Antibody Fv variants against a putative bacterial adenylyl-sulfate kinase

Target, a putative adenylyl-sulfate kinase: MVIWMTGISGAGKTTIANSIIKSYKHKFPNLVNLDGDVIRQMYEDDLGYEEKDRIRQIKRIQKLCLFLENQNLIVIVSALYSNTELMDWNRKNFSEYFEIYLKATIDLVKERDPKGIYEKFAKGEEKNLVGLDIAWHEPKKPNLVIDMDKTKSFSDVKKNIIKNLHFLK

Starting Fv: VH: EVQLVQSGAEVKKPGESLKISCKGSGYNFTYSFIGWVRQMPGKGLEWMGIIIPDLSLTRYSPSFQGQVTISADKSITTAYLQWSSLKASDTAMYYCARFDLIKGFDYWGQGTLVTVSS VL: DIVMTQTPLSSPVTLGQPASISCRSSQSVTGSRIYIDLSWLQQRPGQPPRLLIYDADFRASGVPDRFSGSGAGTDFTLKISRVEAEDVGVYYCMQDYVFPLTFGGGTKVEIK

Co-folded model of the target and the binder:
């Protein structure tokens, strides 16, 4: 099973995925967390943040997910970049797929700015940010959309996700 | 620098067991794939299977499923290819290679020649 | 299984002249038009294979610019703009779009 969580930087993907792992790994030892930023570090940041390299990053994650799913692992993915072709590939190729869109406005993520990247972009110290100088391609067919601008806490978001993930029950 | 160093050439008789090794160095072994590729004398390349040594996760080519065992010891960054009972038709060069999910097989071992004859 | 068919089987080439190698897959090896799961390997006589080209058209590190890849969908080409003596060997295409991973049958490049 592949659970794919997408949204722009600062939407809460990493925080929510880590919280789910912390709560459920002991009950589900086959639960694996694939965080896009961690994957970049594992490959010594060999890919950039330009759109072509972002697509290659998703392709790397997709191929890893296929292998892990075939080994009966439950894979939670936190991945930023999205387009119609990449999401259609996921739906076609994973045997059990659940797509979560953490929808957040640019204003919300700039206010939170957990990585400091939006501040650096405003100073001209950062480029190739999705939702600013790279177009954000909103997922067309997510299984669950969570409006992060209307939520009060990440705990409520996590509860909503858990309610929709039947294997965790 | 990435290196894959394989165990030395083997001369065996039919029915004998064999385990050959591939030691990786110079890269992050976590979530890395090691693949095994057969090249029969005068023939092309055949994918046998892959493993993620850190997770001990394997996937075999259908042609090799049940014919060989792929394993790893992550503590020494080493992958293995093993036969329980060799056949004369197993005579070939065997390569290990690092499989990168974007680049494919980007680094190759030097090969291990296995000769099986009576 | 995706079958990879290479042509020609042998390509004798005059030193300094171009060579062109074709690879055809039985199915598209593009998950989308954005990425292509095709690589080219070189195997010099008595040596292990070496990565030349990945993602159909990107040269691997240390590969001379006389090597270029092109193609999409099911039809791919490796070109050597000026064949040198060190380019003698067998060239393989490989797909990593779906398991099992599959290779082309190989194309031998030799100096005539």
């Amino acid at each position: 099973m592949v659970i794919w969580m997408t949204g722009i930087s600062g939407a809460g993907k990493t925080t929510i995925a880590n919280s789910i792992i912390k709560s459920y790994k002991h009950k589900f030892p086959n639960l694996v967390n694939l965080d896009g930023d961690v994957i970049r570090q594992m490959y010594e940041d060999d890919l950039g943040y330009e759109e072509k390299d972002r697509i290659r990053q998703i392709k790397r994650i997709q191929k890893l997910c296929l292998f892990l799913e075939n080994q009966n692992l439950i894979v939670i993915v936190s991945a930023l970049y999205s387009n119609t072709e990449l999401m259609d590939w996921n739906r076609k190729n994973f045997s059990e797929y659940f797509e979560i869109y953490l929808k957040a406005t640019i204003d919300l993520v700039k206010e939170r700015d957990p990585k400091g990247i939006y501040e650096k972009f405003a100073k001209g110290e950062e480029k190739n940010l999705v939702g600013l100088d790279i177009a954000w391609h909103e997922p067309k067919k997510p299984n669950l959309v969570i409006d992060m601008d209307k939520t009060k806490s990440f705990s409520d978001v996590k509860k909503n996700i858990i309610k929709n993930l039947h294997f965790l029950k | 620098e990435v290196q894959l160093v394989q165990s030395g050439a083997e001369v065996k008789k039919p029915g004998e067991s064999l385990k050959i090794s591939c030691k990786g160095s110079g890269y992050n072994f976590t979530y890395s794939f090691i693949g095994w590729v057969r090249q029969m004398p005068g023939k092309g390349l055949e994918w046998m299977g892959i493993i993620i040594p850190d997770l001990s996760l394997t996937r075999y080519s259908p042609s090799f499923q049940g014919q060989v065992t792929i394993s790893a010891d992550k503590s020494i960054t080493t992958a293995y290819l093993q036969w329980s009972s060799l056949k004369a038709s197993d005579t070939a060069m065997y390569y290990c290679a690092r499989f990168d999910l974007i680049k494919g097989f980007d680094y190759w071992g030097q090969g291990t020649l296995v000769t099986v004859s009576s | 299984d995706i079958v990879m068919t290479q042509t020609p089987l042998s390509s004798p080439v005059t030193l300094g002249q171009p060579a062109s190698i074709s690879c055809r897959s039985s199915q598209s090896v593009t998950g989308s038009r954005i990425y292509i799961d095709l690589s080219w390997l070189q195997q010099r006589p008595g040596q292990p294979p070496r990565l030349l080209i990945y993602d159909a058209d990107f040269r691997a590190s240390g590969v001379p610019d006389r090597f270029s890849g092109s193609g999409a969908g099911t039809d791919f080409t490796l070109k050597i703009s000026r064949v040198e003596a060190e380019d003698v060997g067998v060239y393989y295409c490989m797909q990593d779009y779906v398991f099992p991973l599959t290779f082309g049958g190989g194309t031998k490049v030799e100096i005539k």

The site on the kinase is mostly helical. It includes a basic stretch (Arg56, Lys59, Arg60, Lys63), a hydrophobic patch (Leu64, Phe67, Leu68), an acidic loop (Glu44, Asp46) following Met42 and Tyr43, and a helix bearing Glu85, Leu86 and Trp89.

Binder residues are marked HC (heavy chain) or LC (light chain), and unmarked residues belong to the target. Numbering is sequential along each chain. All complexes here are modeled, and all outcomes are predictions drawn from those models rather than measurements. Each candidate is compared with the parent, the best design so far. The first parent is the starting Fv, which the model cannot place reliably on the target.

1. The candidate combines HC Arg59Leu (CDR-H2), HC Leu101Asp (CDR-H3) and LC Ser32Lys (CDR-L1). Without a settled parent pose, the old residues have no assignable contacts. Predicted affinity decreases. The candidate's placement is also uncertain, so the structures offer no explanation.

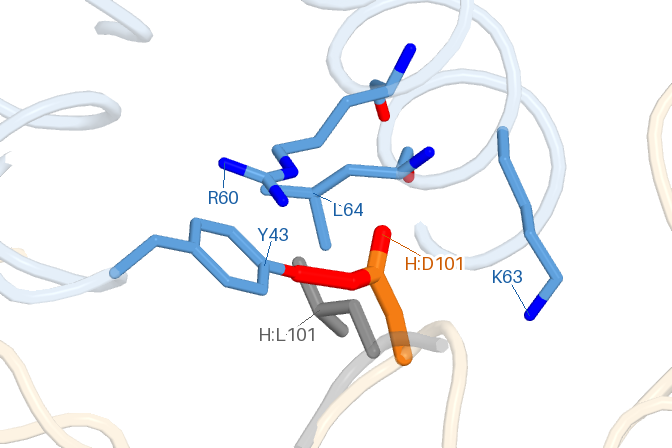
HC Leu101Asp, with the old binder laid onto the new pose, showing the old side chain in gray, the new one in orange, and target Tyr43, Arg60, Lys63 and Leu64 in blue. The close-ups each come from a single predicted structure, whose polar contacts are dashed; the text goes by what most predictions agree on, which may be fewer bonds.

2. HC Asn28Asp and HC Tyr31Trp in CDR-H1 accompany HC Leu57Phe in CDR-H2, again with the original contacts unknown. The calculation disfavors the set. No dependable pose emerges, and no single edit can be blamed.

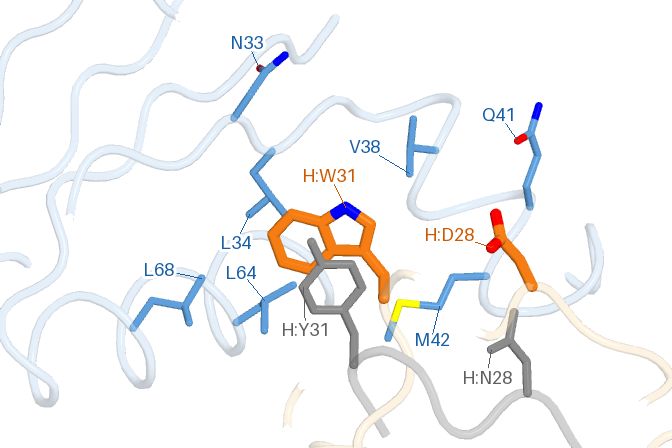
HC Tyr31Trp and HC Asn28Asp, with target residues including Leu34, Val38, Met42 and Leu64.

3. LC Tyr35Gln, LC Asp37Tyr and LC Tyr97Lys change CDR-L1 and CDR-L3 residues whose partners are likewise undefined. Together they are predicted to diminish binding. The Fv still has no clear placement, leaving the cause open.

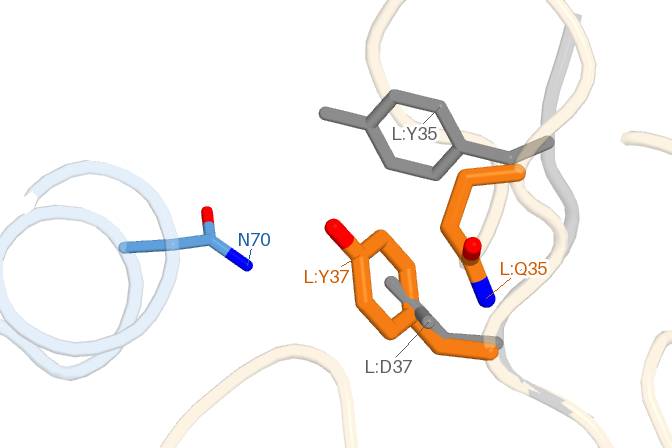
LC Tyr35Gln and LC Asp37Tyr with target Asn70, the old binder overlaid on the new pose.

4. LC Gly31Asp and LC Ile34Leu in CDR-L1 join LC Phe58Tyr in CDR-L2, still on the unplaced starting Fv. Predicted affinity increases greatly, and this candidate becomes the parent. A defined pose appears: LC Asp31 hydrogen-bonds to Trp89 and rests against it, LC Leu34 meets Glu85, and LC Tyr58 lies against Arg56. These contacts plausibly anchor the light chain, though the credit cannot be divided among the edits.

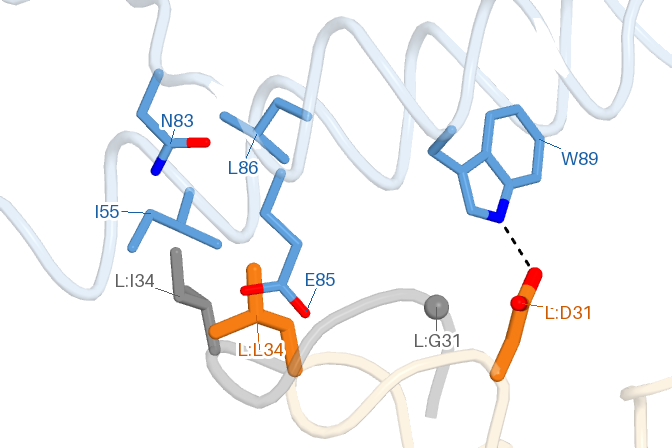
LC Ile34Leu and LC Gly31Asp, with target Ile55, Asn83, Glu85, Leu86 and Trp89.

5. HC Leu55Asp replaces a CDR-H2 leucine that only grazes Leu68 and Leu73. By the model, the candidate is far less likely to bind, and it can no longer be placed reliably. The likely cost is bringing a carboxylate out of water beside nonpolar side chains, which can matter even where the original contact is light.

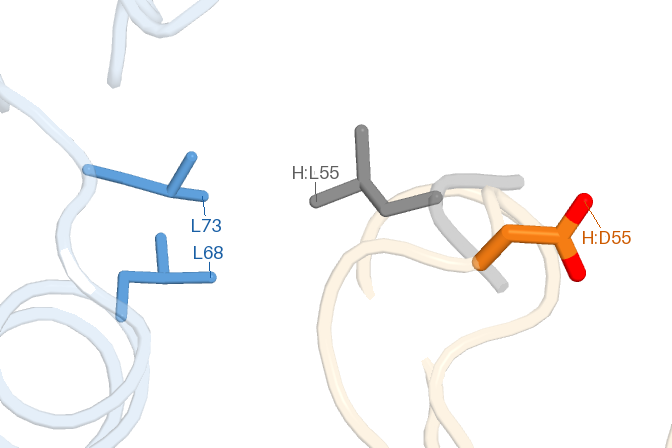
HC Leu55Asp overlaid on the parent's pose, with target Leu68 and Leu73.

6. LC Leu34Arg changes the leucine resting on Glu85. The calculation strongly disfavors it. Despite the nearby acid, the arginine finds no lasting partner. LC Tyr35 also loses its hydrogen bond to Gln62 and its contact with Trp89, and HC Ile102 leaves Leu47. The long, charged side chain probably unsettles the fit of CDR-L1.

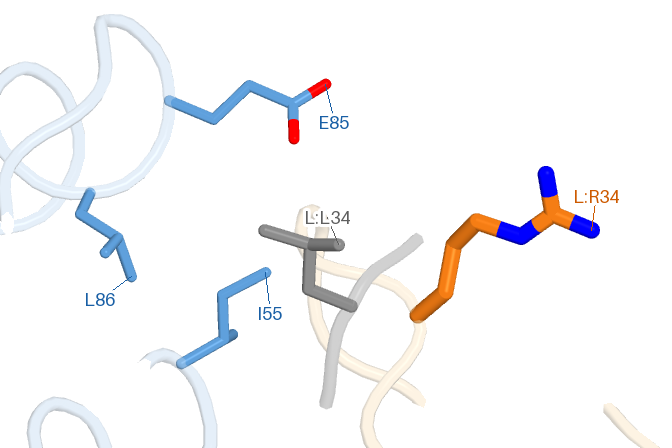
LC Leu34Arg, with target Ile55, Glu85 and Leu86.

7. This candidate carries HC Gly26Arg, HC Thr30Ile and LC Asp31Arg. In the parent, HC Gly26 skims Glu44, HC Thr30 skims Met42, and LC Asp31 hydrogen-bonds to Trp89. The combination is expected to hurt. The new HC residues stay marginal, while LC Arg31 touches Trp89 without the hydrogen bond. Glu44 loses HC Val2 and HC Arg98, and Leu47 loses HC Ile102. Arginine's side chain cannot replace aspartate as a hydrogen-bond acceptor, which may contribute, but that edit is not isolated.

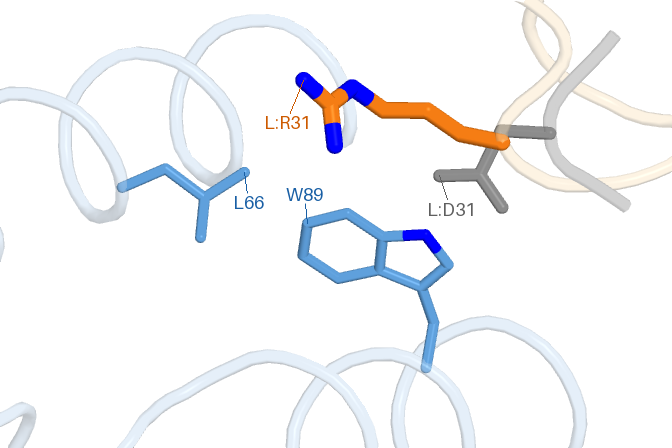
LC Asp31Arg, with target Leu66 and Trp89.

8. HC Arg98Gly removes a CDR-H3 side chain that forms a salt bridge with Glu44. Predicted affinity is about the same, and the parent stays. Glycine makes no stable contact and HC Val2 leaves Glu44, while HC Tyr31 gains Leu64. Either the bridge is worth little or the new packing offsets its loss.

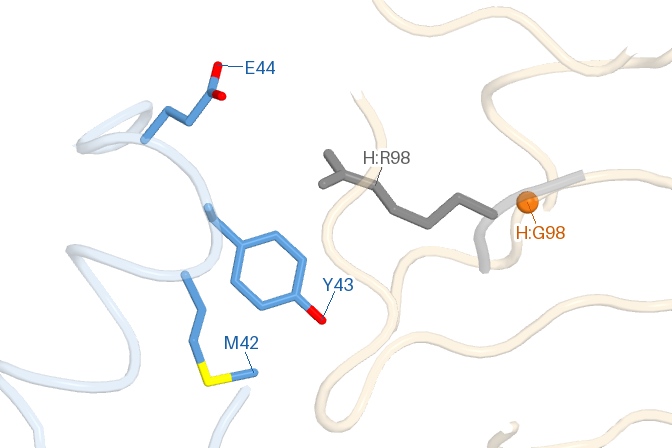
HC Arg98Gly, with target Met42, Tyr43 and Glu44.

9. HC Ile52Leu shifts the branch point of a CDR-H2 side chain lying against Phe67. The edit is predicted to boost binding and is carried forward. HC Leu52 itself only brushes Leu68, but HC Leu57 gains Phe67, LC Leu34 gains Ile55, and LC Asp31 forms a salt bridge with Lys92. Packing is lost between HC Val2 and Glu44, HC Asn28 and Met42, and HC Tyr31 and target Leu34. The benefit seems to come from a resettling of the wider interface.

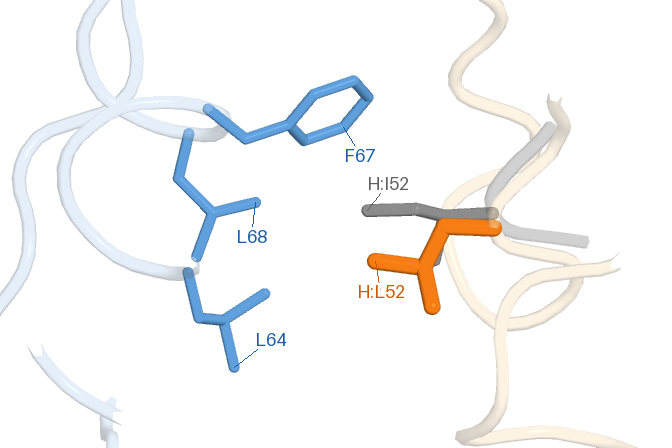
HC Ile52Leu, with target Leu64, Phe67 and Leu68.

10. HC Leu57Ser, HC Asp100Ser and LC Asp37Glu come together. HC Leu57 contacts Phe67 and Gln71, HC Asp100 touches Tyr43 and pairs with Arg60, and LC Asp37 bridges to Lys59 and Lys63. Predicted affinity decreases. HC Ser57 and LC Glu37 keep those partners, but HC Ser100 has none. Other contacts shift, with HC Leu101 packing against Arg60 instead of Lys63 and HC Ile102 leaving Lys59. Losing the Arg60 salt bridge is a plausible cause, though the other edits may contribute.

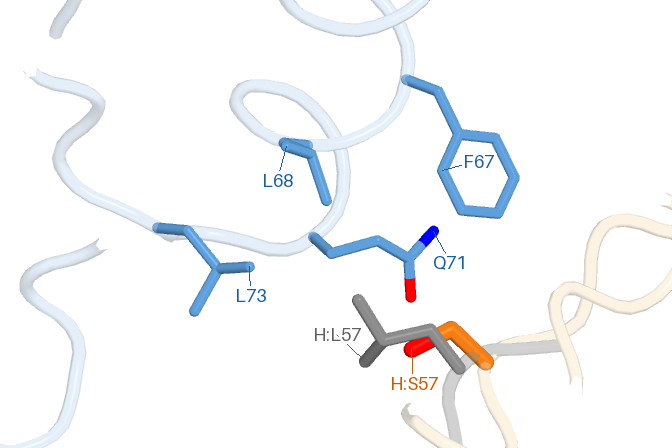
HC Leu57Ser, with target Phe67, Leu68, Gln71 and Leu73.

11. HC Arg98Glu reverses the charge of the residue paired with Glu44. The calculation has no clear preference, so the parent is kept. The glutamate has no steady partner, HC Leu52 gains Phe67, HC Leu101 gains Arg60, and HC Ile102 loses Lys59. Taken with the glycine variant, this suggests that the Glu44 salt bridge is dispensable.

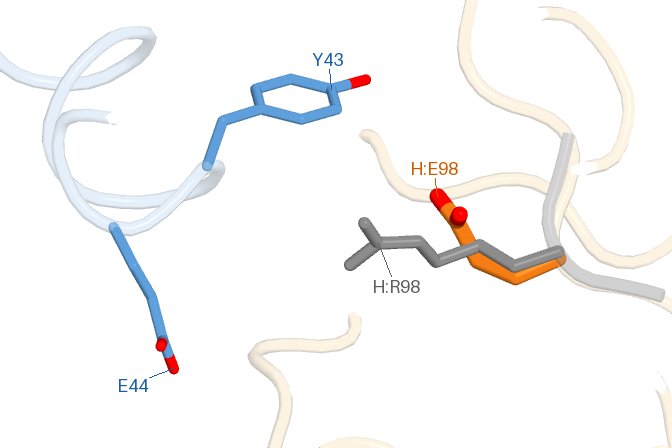
HC Arg98Glu, with target Tyr43 and Glu44.

12. The edits are HC Asn28Ser, LC Leu34Ile and LC Tyr35Ala. HC Asn28 just reaches Met42, and LC Leu34 sits against Ile55 and Glu85. LC Tyr35 lies among Lys59, Gln62, Leu86 and Trp89, hydrogen-bonding to Gln62. The model makes this candidate less likely to bind. HC Ser28 remains peripheral, LC Ile34 keeps only Ile55, and LC Ala35 keeps only Lys59. Removing the tyrosine's ring and hydroxyl is a likely cost, although it is not tested alone.

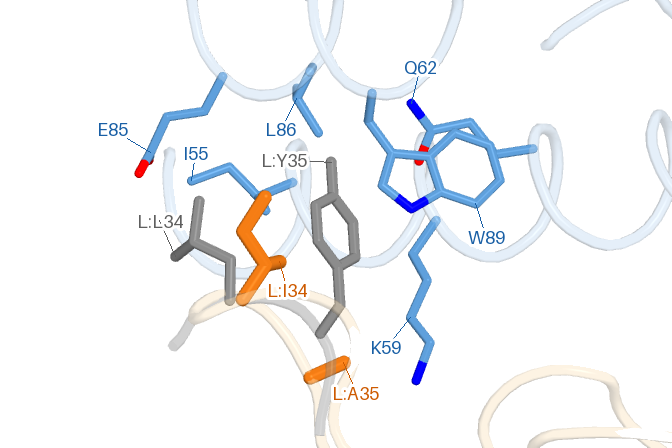
LC Tyr35Ala and LC Leu34Ile, with target Ile55, Lys59, Gln62, Glu85, Leu86 and Trp89.

13. HC Asp100Leu replaces the aspartate that touches Tyr43 and bridges to Arg60 while sitting near the like-charged Asp46. It is predicted to diminish binding. Leucine keeps Tyr43 but cannot form the bridge. HC Leu101 loses its backbone hydrogen bond to Lys63 and HC Ile102 leaves Leu47, although HC Tyr31 gains target Asn33, Leu34 and Ile39. In keeping with candidate 10, pairing with Arg60 appears to outweigh any repulsion from Asp46.

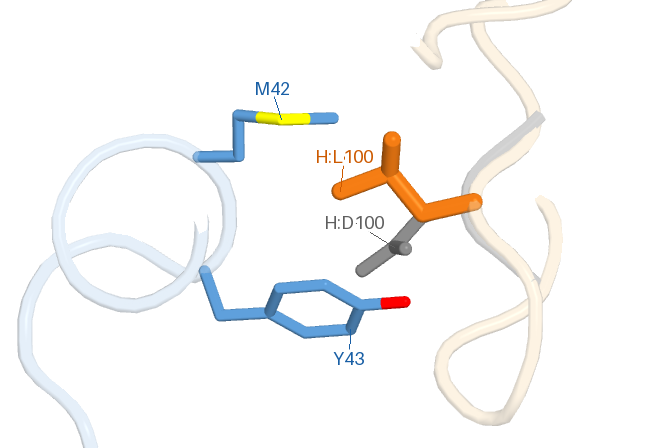
HC Asp100Leu with target Met42 and Tyr43, the old binder overlaid on the new pose.

14. LC Asp96Tyr alters a CDR-L3 residue that holds Lys63 through a salt bridge and a backbone hydrogen bond. Predicted affinity hardly changes, and the edit is not kept. The backbone bond survives, while the bridge is lost, as is that between LC Asp31 and Lys92. The charge may be expendable because LC Asp37 also pairs with Lys63.

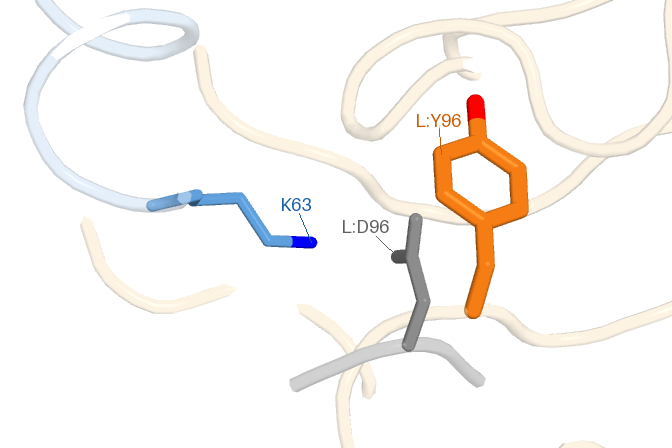
LC Asp96Tyr, with target Lys63.

15. HC Tyr31Thr shrinks a CDR-H1 side chain resting on Met42. It is expected neither to help nor to hurt appreciably, and the parent stands. Threonine still reaches Met42, so the ring seems unnecessary. HC Leu101 loses its backbone hydrogen bond to Lys63, suggesting that this loss alone does not explain candidate 13.

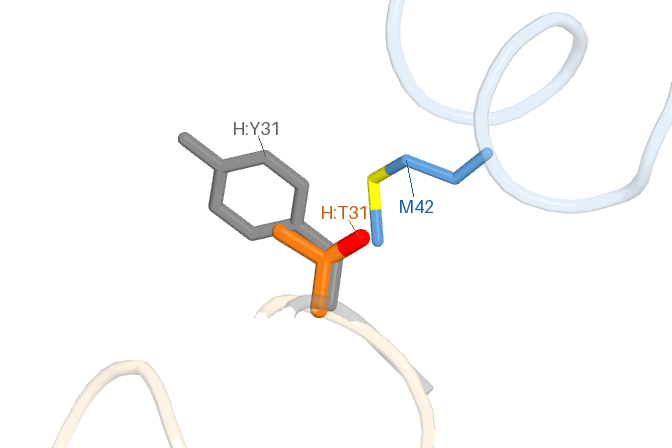
HC Tyr31Thr, with target Met42.

16. LC Tyr54Trp enlarges a framework residue in glancing contact with Arg56. The calculation favors it, and the candidate becomes the parent. Tryptophan now packs against Arg56, probably because the broader indole offers more surface to the arginine's chain and flat, charged tip.

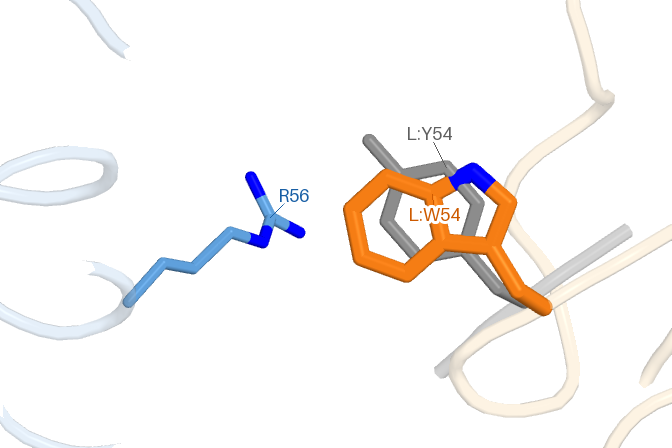
LC Tyr54Trp, with target Arg56.

Candidate 16 is the best design overall: VH: EVQLVQSGAEVKKPGESLKISCKGSGYNFTYSFIGWVRQMPGKGLEWMGIILPDLSLTRYSPSFQGQVTISADKSITTAYLQWSSLKASDTAMYYCARFDLIKGFDYWGQGTLVTVSS VL: DIVMTQTPLSSPVTLGQPASISCRSSQSVTDSRLYIDLSWLQQRPGQPPRLLIWDADYRASGVPDRFSGSGAGTDFTLKISRVEAEDVGVYYCMQDYVFPLTFGGGTKVEIK

It carries HC Ile52Leu, LC Gly31Asp, LC Ile34Leu, LC Tyr54Trp and LC Phe58Tyr. Its predicted binding is far better than that of the starting Fv, and its interface is modeled with moderate confidence.

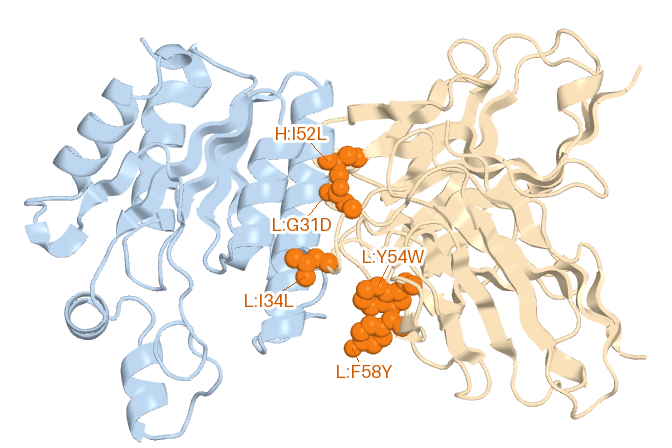
The whole final complex, with the target pale blue, the binder pale orange and side chains that differ from the start as orange spheres.

The predictions favor a binder that meets the basic stretch with acids and aromatic rings. HC Asp100 pairs with Arg60, LC Asp37 with Lys59 and Lys63, and LC Asp55 with Arg56 and Lys59, while LC Trp54 and LC Tyr58 lie against Arg56. In CDR-L1, the favored combination is a hydrogen-bond acceptor at LC 31 for Trp89, leucine at LC 34 against Ile55, Glu85 and Leu86, and tyrosine at LC 35 reaching Gln62 and Trp89. Much of that evidence comes from grouped edits.

Over the hydrophobic patch, the models favor nonpolar side chains, including leucine at HC 52 and HC 55. HC Phe33, HC Ile50, HC Leu57 and LC Phe99 surround Phe67, and HC Leu101 covers Leu64, though none of these is tested alone. HC 31, HC 98 and LC 96 tolerate the substitutions tried, so not every modeled salt bridge needs preserving. The clearest things to avoid, by prediction, are aspartate at HC 55, arginine at LC 34 and loss of the acid at HC 100.